The target is an HTH marR-type domain-containing protein from Thiotrichaceae.

Target sequence: MPTKPNRKPEIGISSIEADIFKQANQYSDETLAEINQLLMIWGMTALQHSALRVIYVHDKEDVGLPSGEIGKHLITRVPDVTRLLDRMAEKKWLIRERDKNNRRVVRTRLTKIGIELVESTHSSLVKLEQDRLAHMTDREKAELKRLLELAVNHQAD

Starting minibinder: MDTSLYRRARRLFRRFFPDADPELSRAFEESFERHYGGYDDDDDDSYYEALFFMRQFYLANGYL

Predicted structure:
């Protein structure tokens, strides 16, 4: 019987581009896990905090954001943000109301509790993020930021 | 570990990695514990959180 073909050994060799992709994803996941553990003190996940922060930053006049606008800014671009927001409304962190002038639009705004959650968690999150990269110099962090921006913005023209 | 979130994440893990070896399965359990260990969540409406977690896990470990 003929022997089975061997697997191509070059497929097992990682490229620098593949290593960069994998390492970035590992850094992101490990940081997110630490954020989740920190935010457990406030009874909140990183995803929930991201939604609160999006509303806090973008709804400066406290008129509420449409669900689609919130979804565009979340750290994940999943289409079904409604379940996330409904659970957070059950916790009284936010209010969801139909727009009086356009009943097709549901606007979501923060309650006082939601605002306090964003504000009370901020310094702890900044410190966590700084501690994750504390072994790097300011110059190294600036260069990493520049290179990541270059990679994200890959359009040649 | 027997939360609604855990059960939904485990179901998604089996879909994303149907042929997972014991090492990848252990990585899933450790990652879920790192993210959500100590959370007391029995909310049946946890699918969005489980999907978010599994997409992050897939990107960190599965790269396809």

All structures and effects of edits described here come from computational prediction, not measurement.

The first variant applies Y36->R/Y47->R to the starting design, which serves as the template. Binder Y36, in helix 2, grazes target N36, Q37 and T45, while Y47, in helix 3, grazes target R83. The pair is computed to be highly unfavorable. No reliable complex emerges, perhaps because the rings support the binder's fold or because an arginine repels target R83.

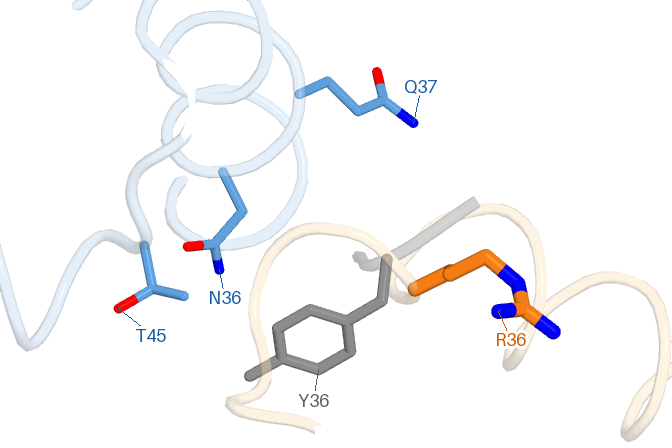
Y36->R is shown beside target N36, Q37 and T45, with the old side chain gray, the new one orange and the target's residues blue. Here and below, any dashes link polar atoms that lie close in one sampled model; the description keeps to bonds found in a majority of the models.

Y39->V/Y48->Q replaces two other tyrosines. Loop residue Y39 lies against target M40 and T45 and hydrogen-bonds to the target backbone at N36 and M44; Y48, in helix 3, meets target L47, V78, D80, V81 and L84. Binding is predicted to weaken greatly. The binder's placement becomes uncertain, plausibly through lost nonpolar contact at either site.

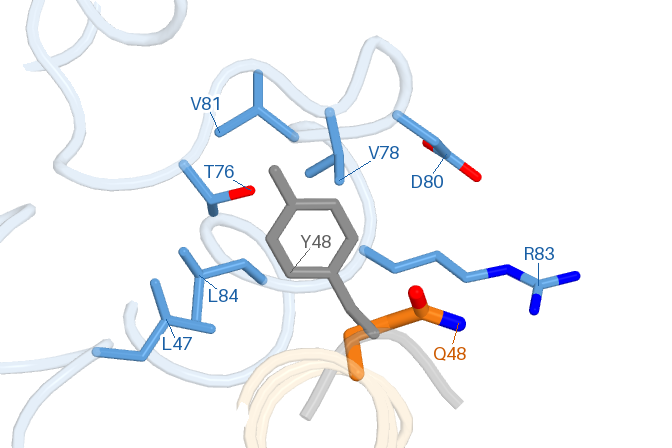
Y48->Q is overlaid on the template's pose near target L47, V78, V81 and L84.

H35->T/Y48->L pairs a nonpolar replacement for Y48 with an edit in helix 2. There H35 hydrogen-bonds to target D29 and N36 and rests on L32 and A33. This variant underperforms badly in silico. Its contacts cannot be trusted, though threonine may be too short to reach the histidine's partners.

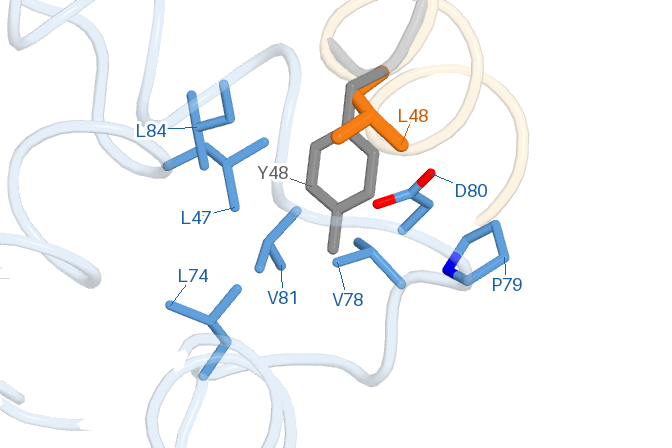
Y48->L appears among target L47, V78, V81 and L84.

F52->K/L59->K alters helix 3, where F52 sits against target L32, L47, I75 and T76, and L59 meets target N25 through its side chain and a backbone hydrogen bond. The modelled interface deteriorates sharply, leaving no dependable binding mode. Burying a charge in the largely nonpolar site around binder F52 is a likely cost.

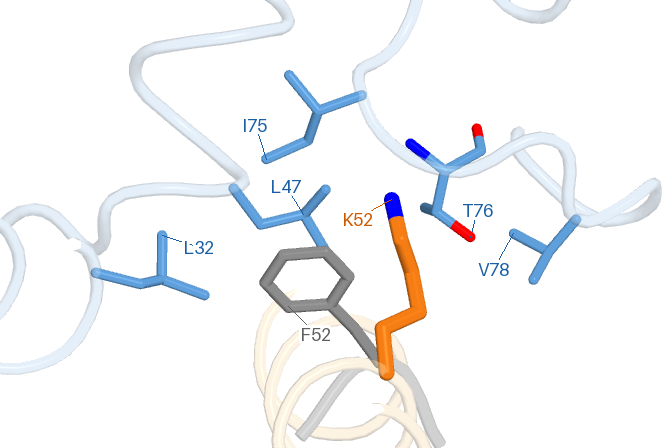
F52->K is superimposed on the template's pose beside target L32, L47, I75 and T76.

In Q56->R/L59->F, the helix 3 residues touching target L32 and N25, respectively, both grow larger. The edits are predicted to diminish binding. No convincing arrangement is found; crowding is possible, but neither edit can be singled out.

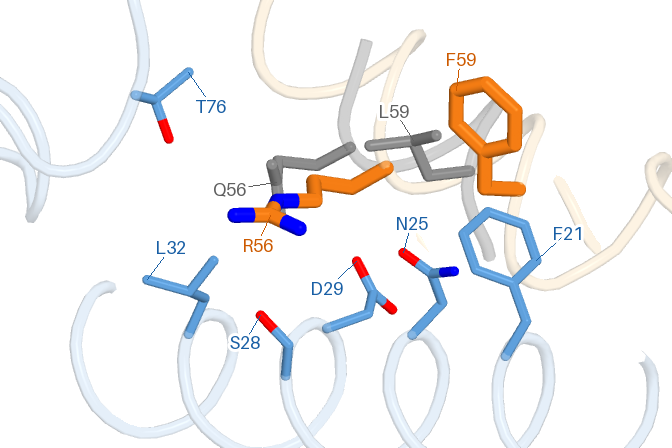
Q56->R/L59->F is drawn with target F21, N25, D29 and L32.

R34->L/F52->V replaces the helix 2 arginine that forms a salt bridge with target D29, along with the ring that meets target L32 and L47. The combination is computed to be strongly unfavorable. The docking is unresolved, but leucine cannot pair with an aspartate and valine fills less space than phenylalanine, so either may contribute.

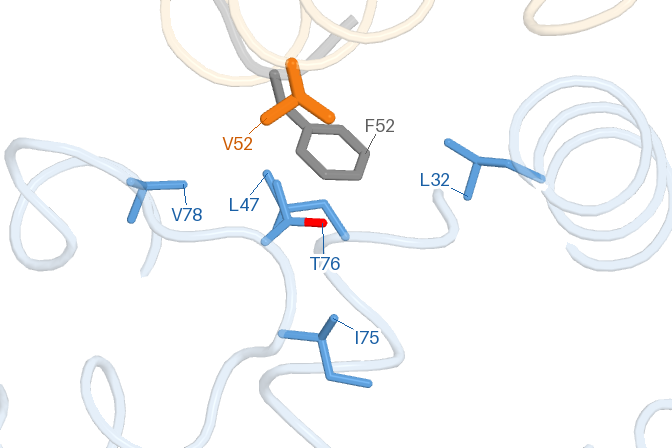
F52->V is seen with target L32, L47, I75 and T76.

Y36->R/L59->V revisits the tyrosine skirting target N36 and the leucine against target N25. It falls far short of the template in silico and yields no trustworthy complex. Valine's poor fit to helices could matter, as could the loss of the ring.

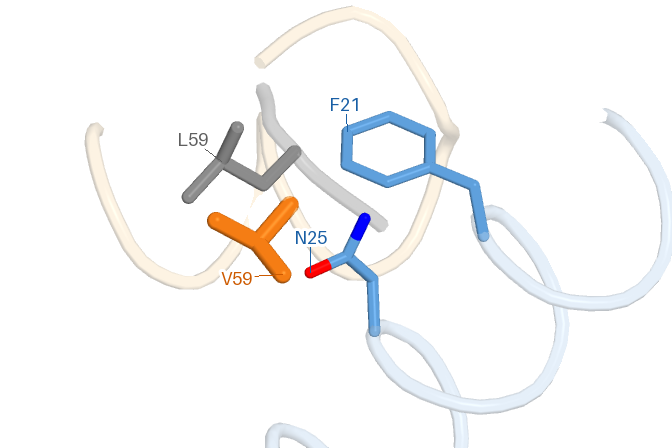
L59->V is laid onto the template's pose near target F21 and N25.

D41->K/Y63->W changes two loop residues: D41 has no lasting target contact, and Y63 leans on target F21. Predicted binding drops steeply. With the binder's position in doubt, no contacts explain the result.

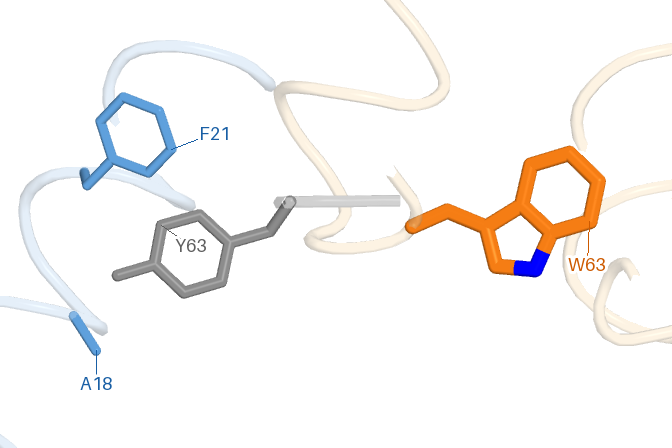
Y63->W is placed on the template's pose beside target A18 and F21.

R34->Y/S46->G exchanges the partner of target D29 and a helix 3 serine that makes no steady contact. The modelled interface deteriorates severely, and the complex is poorly defined. The lost charge pair may be responsible, or glycine may loosen the helix.

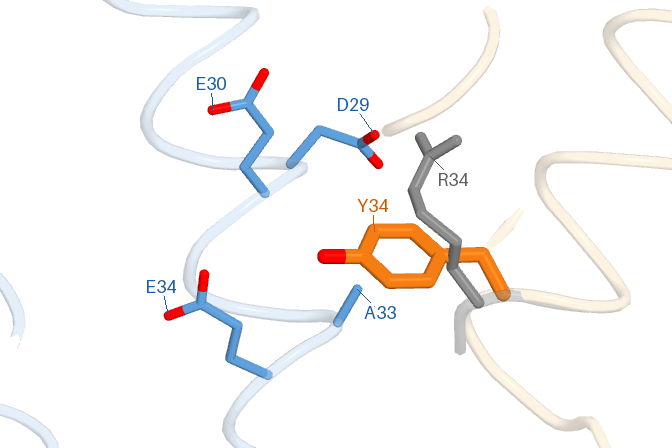
R34->Y is shown near target D29, E30, A33 and E34.

Y36->W/L59->K enlarges the ring near target N36 and puts a charge in place of the leucine beside target N25. This is predicted to weaken binding considerably. No credible geometry is available to show why, and the starting design remains the template.

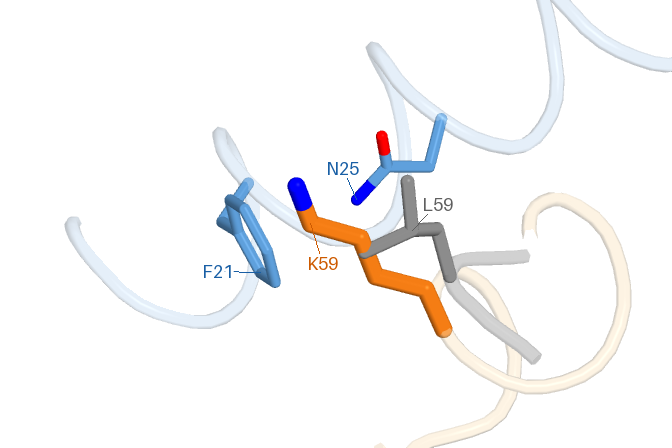
L59->K is overlaid on the template's pose with target F21 and N25.

H35->Y/D41->W replaces the histidine bonded to target D29 and N36, together with the unengaged loop aspartate. Predicted binding is essentially unchanged, so the template stays. Binder Y35 still hydrogen-bonds to target D29 and covers L32 and A33, while binder W41 reaches target M40, M44 and T45. Binder Y48 and F52 lose some nonpolar contacts, which may offset that addition.

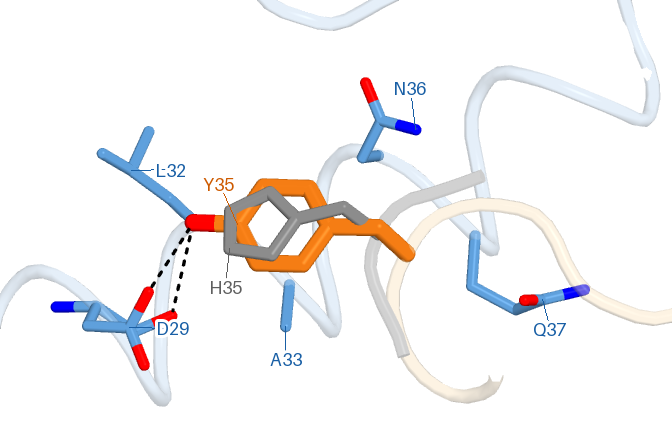
H35->Y appears beside target D29, L32, A33 and N36.

D41->G/R55->Q edits the same aspartate and a helix 3 arginine that only brushes target T76 and V78. The pair is predicted to boost binding greatly and is carried into the template. Binder Q55 hydrogen-bonds to target T76 and the backbone of R77, suggesting that a shorter, neutral amide suits this target loop. G41 makes no steady contact, but its flexibility may help binder D42 and D44 reach target R87, as they now do, with D42 forming a salt bridge. The gain comes despite a lost bridge between binder D45 and target R83, and cannot be assigned to one edit.

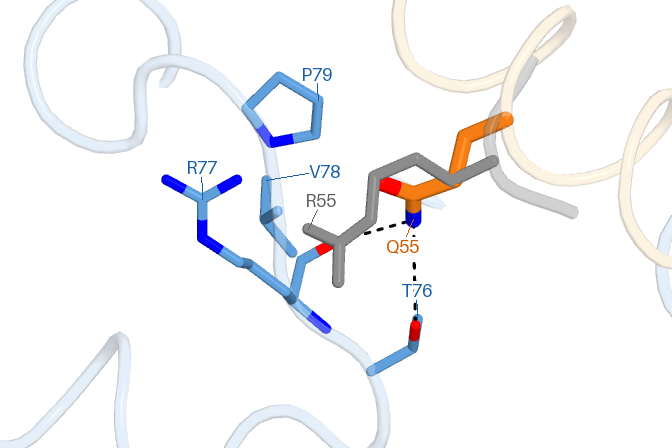
R55->Q is drawn with target T76, R77, V78 and P79.

H35->L/L64->M replaces the histidine at target D29 and the terminal leucine, which in this template touches target F21 and K22. The result is computed to be very unfavorable. Binder L35 still rests on target L32 and A33 but makes no hydrogen bond to D29, and binder M64 finds no stable partner. Since the tyrosine variant at position 35 is tolerated and the threonine and leucine variants are not, both reach and hydrogen bonding may matter there, although each carries a second edit.

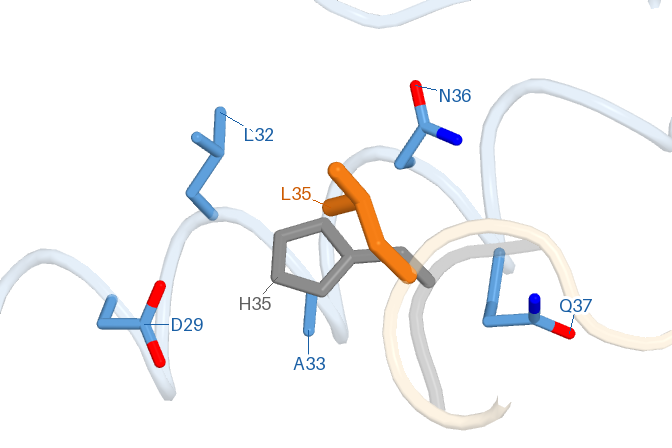
H35->L is seen among target D29, L32, A33 and N36.

F16->M/L51->Q alters a helix 1 residue with no steady target contact and a helix 3 leucine lying on target P79. The modelled interface improves, and both edits join the template. Binder Q51 keeps the contact with target P79 and binder M16 gains none, so contacts do not explain the improvement. A subtle change in the binder's own packing is one possibility.

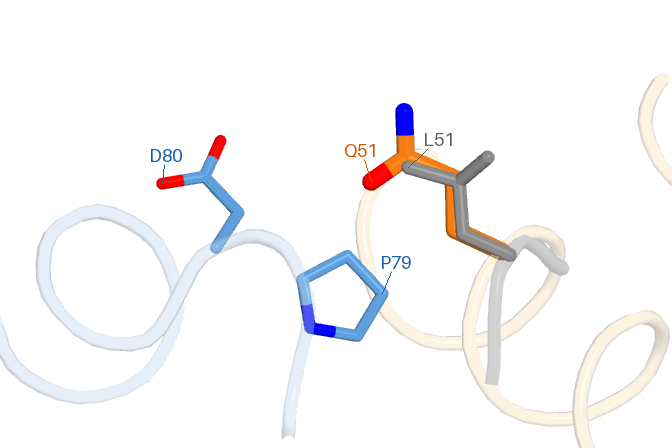
L51->Q is shown next to target P79 and D80.

R8->H/Y48->L combines a helix 1 position away from the interface with the tyrosine that now meets target L47, R83, L84 and R87 and hydrogen-bonds to target Q48. The variant underperforms the template by a wide margin in silico. Binder L48 touches target V78, R83 and L84 but lacks the hydrogen bond, and binder Q51 leaves target P79. A smaller side chain may let helix 3 shift.

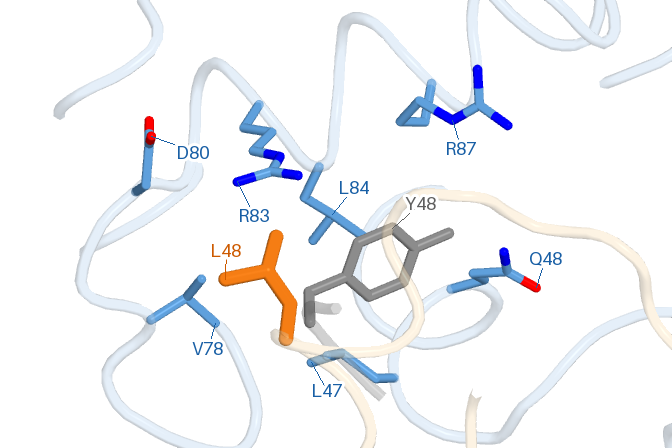
Y48->L appears with target L47, Q48, V78, R83, L84 and R87.

L5->A/Y48->L makes the same replacement of that tyrosine alongside an edit at L5, another helix 1 residue without steady target contact. The pair is computed to be roughly neutral and is not adopted. Binder L48 touches only target R83 and L84, while binder D44 gains a salt bridge to target R83. Leucine is thus tolerable in this setting, perhaps through compensation, and the loss with R8->H/Y48->L cannot be blamed on leucine alone.

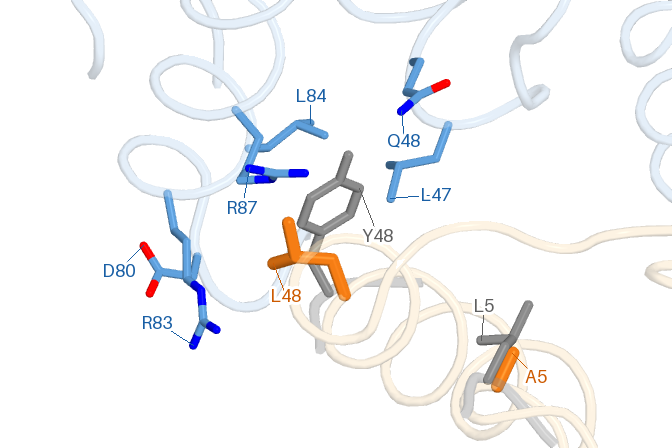
L5->A/Y48->L is drawn with target L47, Q48, R83, L84 and R87.

The best design overall carries F16->M/D41->G/L51->Q/R55->Q and far outperforms the starting design in silico, with a confidently predicted interface.

Final sequence: MDTSLYRRARRLFRRMFPDADPELSRAFEESFERHYGGYDGDDDDSYYEAQFFMQQFYLANGYL

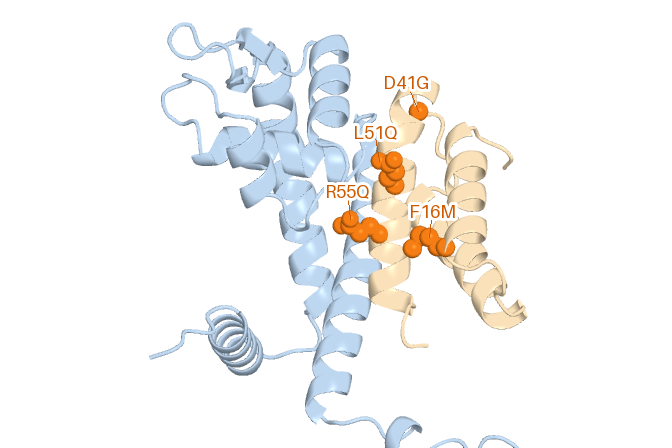
The whole final complex is shown with the target pale blue, the binder pale orange and the side chains changed by F16->M/D41->G/L51->Q/R55->Q as orange spheres.

The predictions favor a binder that surrounds a nonpolar patch with matched polar groups, though the paired edits make each position's role an inference. On binder helix 2, they favor a positive side chain at 34 and a hydrogen-bonding ring at 35, both facing target D29. On helix 3, F52 covers target L32 and L47, and Y48 covers target L47 and L84, with leucine at 48 tolerated in only one pairing. Binder E49 hydrogen-bonds to target T45, and acidic D42 and D45 meet the target's basic R87, with D45 also reaching K91. The largest predicted gain pairs a neutral amide at binder position 55, facing target T76 and R77, with glycine at 41.

The predictions disfavor variants that shrink or charge binder F52, remove the charge of R34, or put threonine or leucine at 35. They also argue for keeping binder Y36, Y39, L59 and Y63, since every variant that replaces one of them is computed to be unfavorable.